User: The target is a putative Se/S carrier protein-like domain-containing protein from Lachnospiraceae: MADNGHDFITTFFSHYGAMRYKKKCDEYQIKAKLMPVPRNLSSSCGTCVGSDRLADNVLSDPSVTDEIEQIFALDEVEKNGKTQKEYQLIFPK

The starting design is a 78-residue minibinder: SSEEEEEALRDFREFAEDLMNGVAKENPKSPEKKIEVVRLILYSYIENNYPESLYERLEKEAEKIVEEFKKRLEKAKQ

The two are predicted to dock like this:
């Protein structure tokens, strides 16, 4: 499965949550994009944020984090003896 | 080419329709907030998914979609 060029994908309960997260990322100069949720992931809202990192300052704000449904991290996994990259759920545990 | 532009417009409208439907259902957001959300996501989607050569065409379409969304919200208010 091809990587989407983002180390993290965050999904949300609402489009408003996605927009607020994107704006907060911009505030902290985190490279982030609003995009459709990739086909291999499911979410309550069809829009997610792809980003190159997660910031503790963003994730400590309840007005932002109350809208977060899931966070996925791009990680290496082995399949059939080959290493490949897949998005892994890191929140909620 | 015009074929690439028509395909891009069709794809963009499909995304926009799903977006409008999803945002319209979100409570308790004000109509003004819903319009802001739709506009911002449409412009971000253009920037992230299409070459710059299509921006003028797609941004014009985005503004038509925003006006359509305003009308939908006004009808729902009645």
């Amino acid at each position: 499965m091809a990587d989407n060029g983002h180390d993290f994908i965050t999904t949300f309960f609402s489009h408003y949550g996605a927009m607020r997260y994107k704006k907060k990322c911009d505030e902290y100069q985190i490279k982030a994009k609003l995009m459709p949720v990739p086909r291999n992931l499911s979410s309550s809202c069809g829009t997610c944020v792809g980003s190159d990192r997660l910031a503790d300052n963003v994730l400590s704000d309840p007005s932002v984090t109350d809208e977060i449904e899931q966070i996925f991290a791009l990680d290496e996994v082995e399949k059939n003896g080959k290493t490949q990259k897949e998005y892994q759920l890191i929140f909620p545990k | 080419s015009s074929e690439e532009e028509e395909e891009a417009l069709r794809d963009f409208r499909e995304f926009a329709e799903d977006l409008m439907n999803g945002v319209a259902k979100e409570n308790p957001k004000s109509p003004e907030k819903k319009i802001e959300v739709v506009r911002l996501i449409l412009y971000s989607y253009i920037e992230n998914n299409y070459p710059e050569s299509l921006y003028e065409r797609l941004e014009k379409e985005a503004e038509k979609i925003v006006e359509e969304f305003k009308k939908r919200l006004e009808k729902a208010k009645q």

How does it sit?

Model: The structures and binding outcomes here are all computed, and none is measured. The binder's first helix and the following loop meet target His15, Tyr16 and Pro36. Its second helix lies across target Met19 and reaches the strand carrying Lys33 and Leu34.

User: What does L40F do? Binder Leu40, in the second helix, rests against target Met19.

Model: The variant ranks far better and becomes the running best. Phe40 keeps Met19 and also reaches target Lys22, Lys23 and Leu34. The broad ring probably covers more nonpolar surface between the target's helix and strand, including the lysines' hydrocarbon stems.

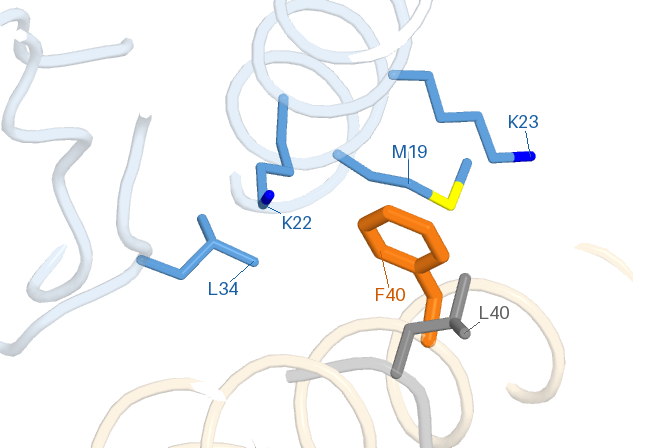
L40F beside target Met19, Lys22, Lys23 and Leu34, with the old side chain gray, the new one orange and target residues blue. Only one of the repeated predictions is pictured each time, with dashes for its possible hydrogen bonds; a bond that most other predictions lack is treated as absent in the text.

User: And F15W/E26H/K29F/N48F? Binder Phe15 touches target Pro36, Glu26 hydrogen-bonds to His15, Lys29 lies against Tyr16, and Asn48 meets Lys33 and the Leu34 backbone.

Model: It ranks far worse, with no reliable placement on the target. Added bulk and lost hydrogen bonds are plausible causes, but no single mutation can be blamed.

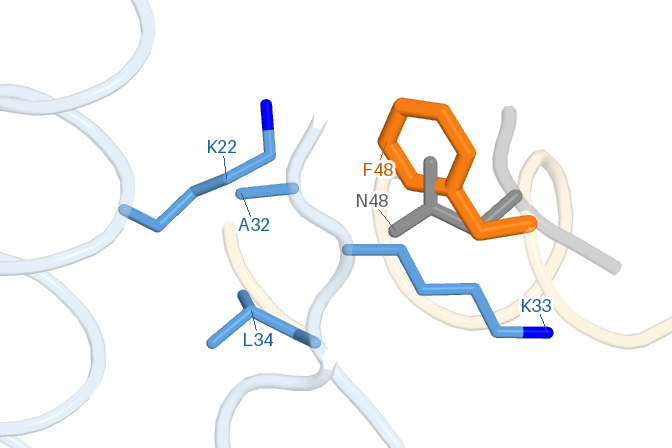
N48F near target Lys22, Lys33 and Leu34.

User: What about E26Y/V37A/N48G/N49S? Besides changing binder Glu26 and Asn48, it replaces Val37, which contacts target His15, Tyr16 and Met19, and Asn49, which grazes Leu34.

Model: Predicted affinity decreases sharply, and the binding arrangement is uncertain. Shrinking second-helix side chains while replacing the loop's glutamate may remove too much support at once.

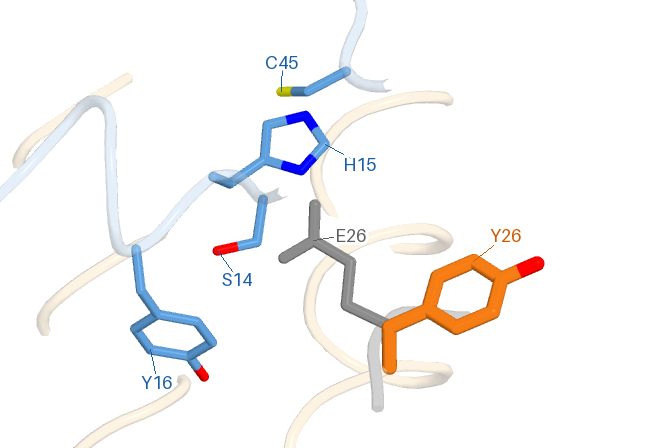
E26Y near target Ser14, His15 and Tyr16.

User: How does L19S fare? Binder Leu19, in the first helix, leans on target His15.

Model: The ranking is about level, so leucine stays. Ser19 only brushes target His15 and Thr47, while binder Ile41 trades His15 for Met19. The leucine's contact seems dispensable.

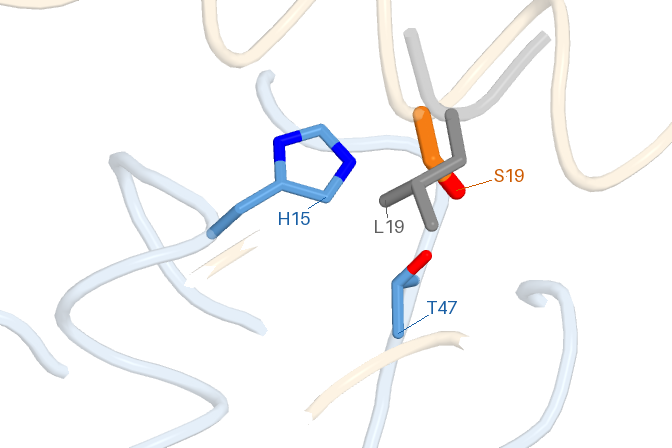
L19S with target His15 and Thr47.

User: And N48Q? Binder Asn48, in the second helix, touches target Lys33 and hydrogen-bonds to the Leu34 backbone.

Model: Predicted affinity hardly moves, and Asn48 remains. Gln48 preserves both interactions and also rests against Leu34, so the longer amide apparently does much the same job.

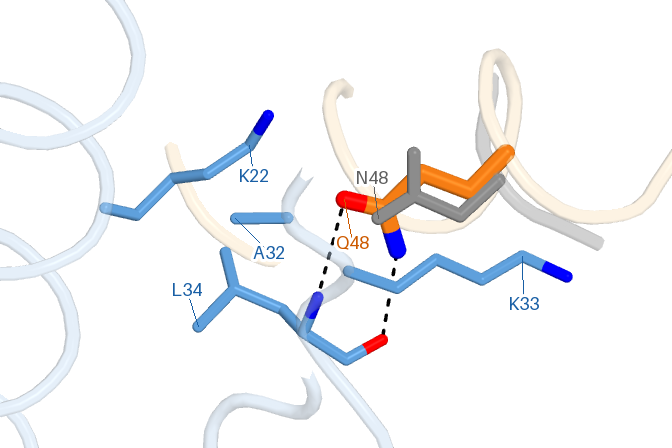
N48Q beside target Lys22, Lys33 and Leu34.

User: What happens with K33G? The binder's own Lys33, in the second helix, contacts target Tyr16.

Model: It ranks about the same and is not kept. Gly33 has no lasting target contact, and binder Lys29 also leaves Tyr16. Binder Pro28 now meets that ring, which may compensate.

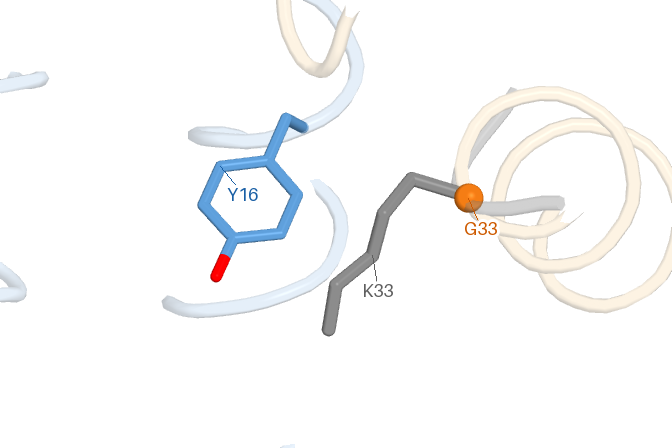
K33G near target Tyr16.

User: What about N48T, again replacing the binder asparagine that meets target Lys33 and the Leu34 backbone?

Model: There is no real change in rank, so the running best stands. Thr48 touches target Lys33 but loses the backbone hydrogen bond, suggesting that this bond contributes little by itself.

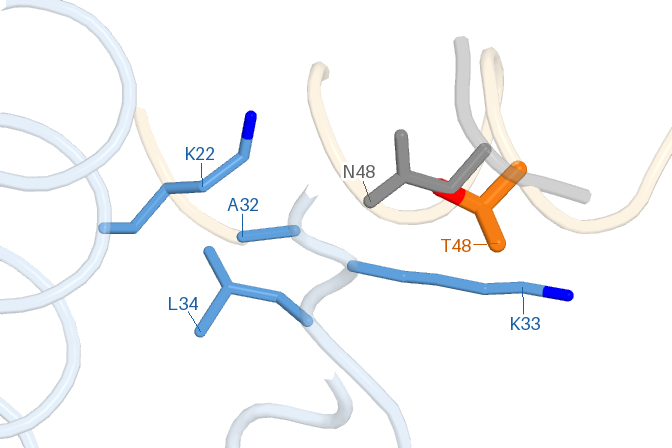
N48T near target Lys22, Lys33 and Leu34.

User: And N48D, at that same spot against target Lys33 and Leu34?

Model: Predicted affinity increases, making this the running best. Asp48 retains the asparagine's interactions and adds a salt bridge to target Lys22. Aspartate has nearly the same shape, and neutral glutamine and threonine brought no gain, so negative charge is the likely reason.

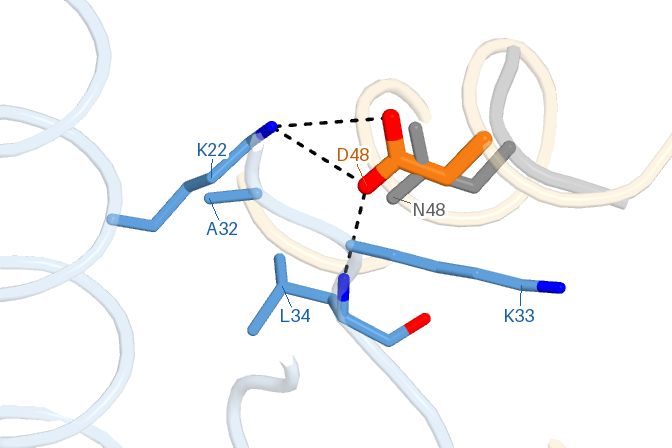
N48D beside target Lys22, Lys33 and Leu34.

User: What does D18Q do? Binder Asp18, in the first helix, has no persistent target contact.

Model: The variant ranks about even with the running best and is set aside. Gln18 hydrogen-bonds to target Thr47, while binder Glu36 loses touch with Met19. The new bond may only repay the cost of displacing water.

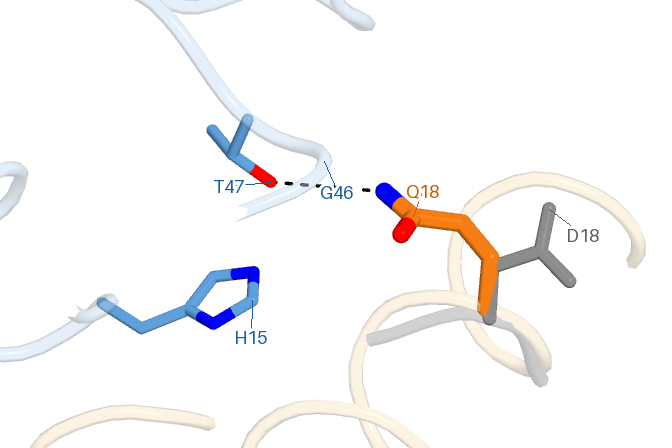
D18Q with target His15, Gly46 and Thr47.

User: And N49I? In the running best, binder Asn49 hydrogen-bonds from the second helix to the backbone of target Leu34.

Model: This one ranks worse, so asparagine stays. Ile49 only grazes Leu34. Its side chain cannot hydrogen-bond, which probably leaves a polar group on the target's strand without a good partner.

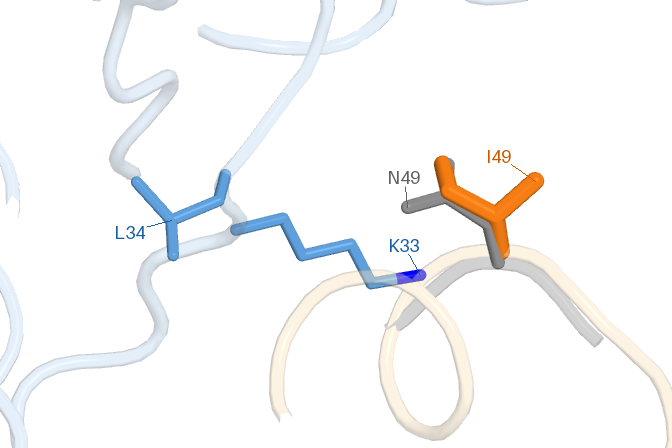
N49I beside target Lys33 and Leu34.

User: How about E63R? Binder Glu63, in the third helix, makes no stable contact with the target.

Model: Predicted affinity is essentially unchanged, and the mutation is dropped. Arg63 makes no contact either, so the charge reversal is probably too remote to matter.

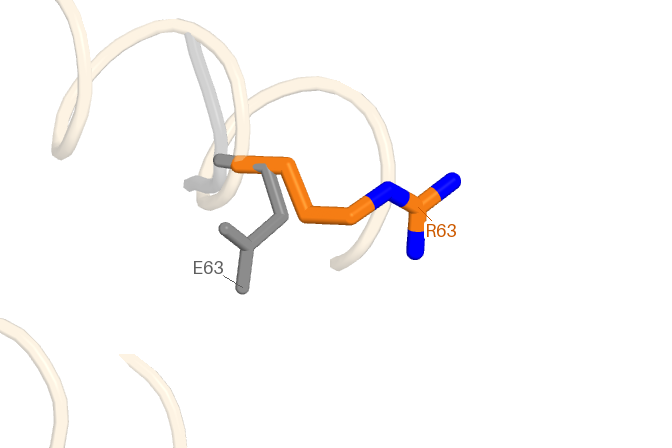
E63R, with no target residue close enough to draw.

User: And P28L? Binder Pro28, in the loop, has no consistent target partner in the running best.

Model: It ranks much the same, leaving proline in place. Leu28 reaches target Tyr16, a reasonable nonpolar pairing, but the contact seems too peripheral to help alone.

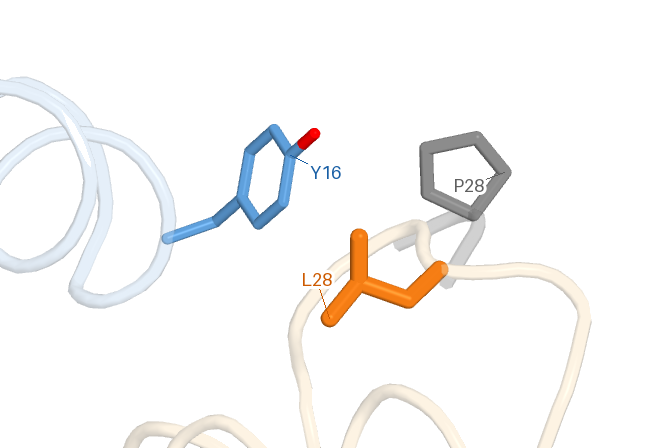
P28L beside target Tyr16.

User: What about D18M/K29P/I46V/D48E? Binder Asp18 and Ile46 lack steady target contacts, Lys29 touches Tyr16, and Asp48 engages target Lys22, Lys33 and Leu34.

Model: Predicted affinity decreases, and none is carried forward. Glu48 keeps the aspartate's interactions, Met18 skims target Gly46 and Thr47, and Pro29 and Val46 stay clear of the target. Binder Tyr45 also loses target Met35. The lost contacts may matter, but the mutations' effects cannot be separated.

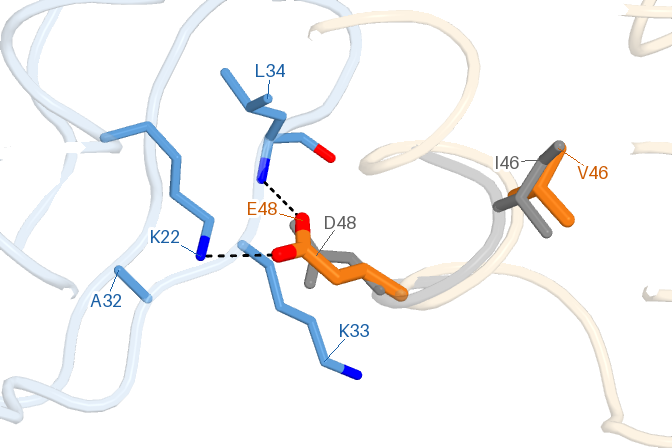
D48E and I46V near target Lys22, Lys33 and Leu34.

User: And D18Q/P28L/K29P/K71R? Of these binder residues, only Lys29 regularly touches the target, at Tyr16. Lys71 is in the third helix.

Model: The combination ranks better and becomes the running best. Gln18 hydrogen-bonds to target His15 and Thr47 and lies against Gly46. Leu28 covers Tyr16, while Pro29 and Arg71 make no steady contact. Binder Phe15 gains Thr47, Ile41 gains Met19 as Glu36 loses it, and Glu26 swaps its bond to the His15 side chain for one to the Tyr16 backbone.

Neither D18Q nor P28L helped alone. Together the changes may seat the first helix and loop more snugly, but no single mutation earns the credit.

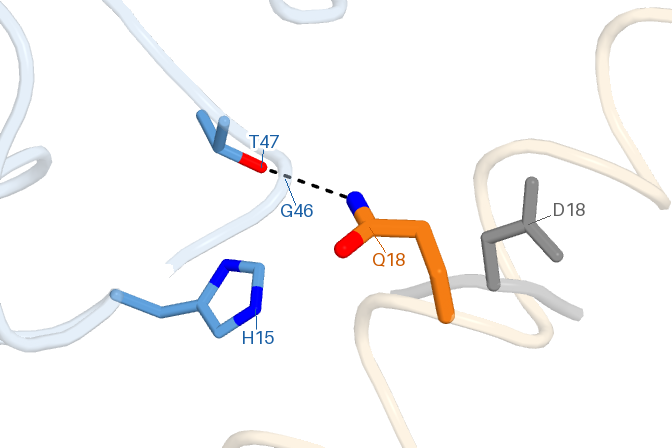
D18Q with target His15, Gly46 and Thr47.

User: What does N49Q do to binder Asn49, which still hydrogen-bonds to the target's Leu34 backbone?

Model: The ranking holds roughly steady, and Asn49 is retained. Gln49 makes the same bond. Given the decline with isoleucine, the amide appears to matter more than its exact reach.

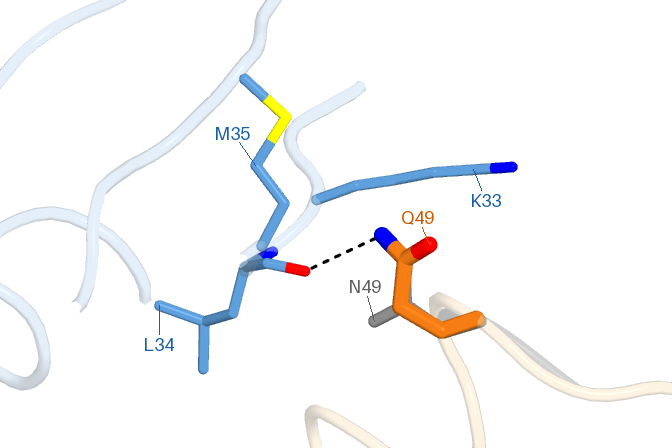
N49Q near target Lys33, Leu34 and Met35.

User: And E26H? Binder Glu26 lies against target Ser14 and His15 and hydrogen-bonds to the backbone of His15 and Tyr16.

Model: Predicted affinity decreases greatly, so glutamate stays. His26 touches and hydrogen-bonds to Ser14, but the backbone bonds disappear. Binder Phe15 also loses target Pro36, and binder Lys33 loses Tyr16. The carboxylate probably caps the exposed backbone NH groups at the start of the target's helix, a role histidine fills poorly.

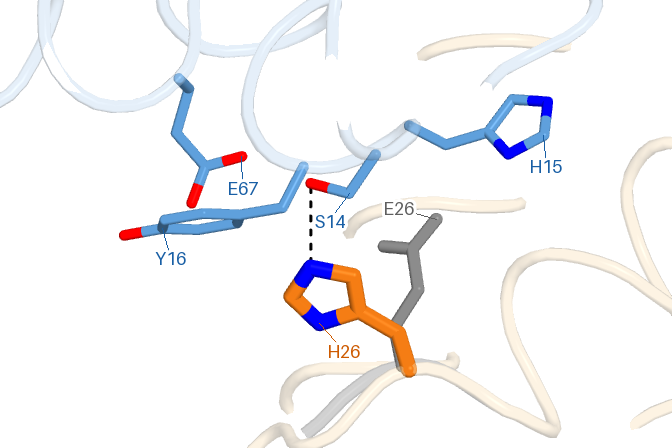
E26H near target Ser14, His15 and Tyr16.

User: What about E26D/V37N/I41H/N49L? Binder Glu26 and Asn49 hold those backbone bonds, Val37 touches target His15, Tyr16 and Met19, and Ile41 contacts His15, Met19 and Leu34.

Model: It ranks far worse and yields no trustworthy model of the complex. Polar groups in the nonpolar center, a shorter acid and a missing amide could each contribute.

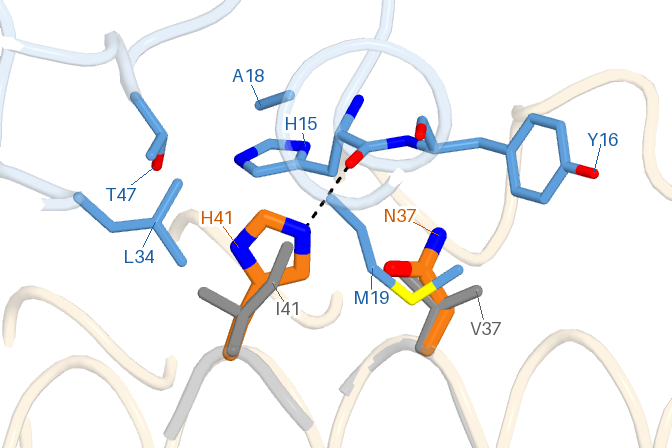
I41H and V37N near target His15, Tyr16, Met19 and Leu34.

User: Which design comes out best overall?

Model: The one carrying D18Q/P28L/K29P/L40F/N48D/K71R, which ranks far better than the start and has a confidently predicted interface: SSEEEEEALRDFREFAEQLMNGVAKENLPSPEKKIEVVRFILYSYIEDNYPESLYERLEKEAEKIVEEFKRRLEKAKQ

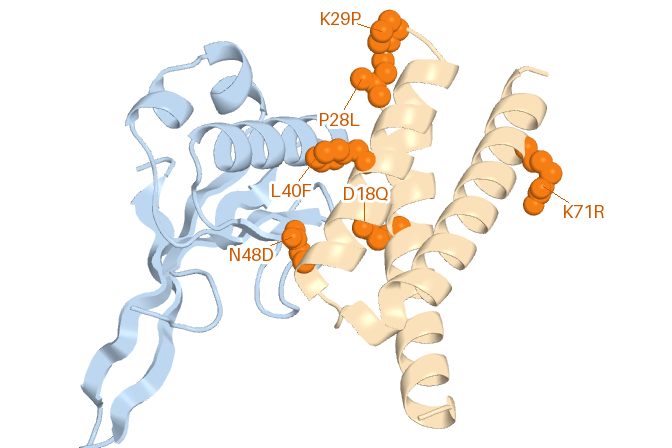
The final complex, with the target pale blue, the binder pale orange and side chains that differ from the start as orange spheres.

User: What does this target want from a binder?

Model: The predictions favor a nonpolar center with well-placed polar groups around it. At binder position 40, they prefer an aromatic ring against target Met19, Lys22 and Lys23. Binder Val37 and Ile41 cover target His15 and Met19, while Phe15 and Tyr45 meet Pro36, though none of these was changed alone.

Around that center, they favor glutamate at binder position 26 for the target's His15 and Tyr16 backbone, aspartate at 48 for target Lys22, and an amide at 49 for the Leu34 backbone. Binder Gln18 and Leu28 belong to a favorable combination but offer no gain singly. Binder positions 19, 33 and 63 tolerated the substitutions tried.

The predictions argue against replacing binder Glu26 or putting a nonpolar side chain at 49. Small or polar residues at 37 and 41 also look risky, although that evidence comes only from combined mutations.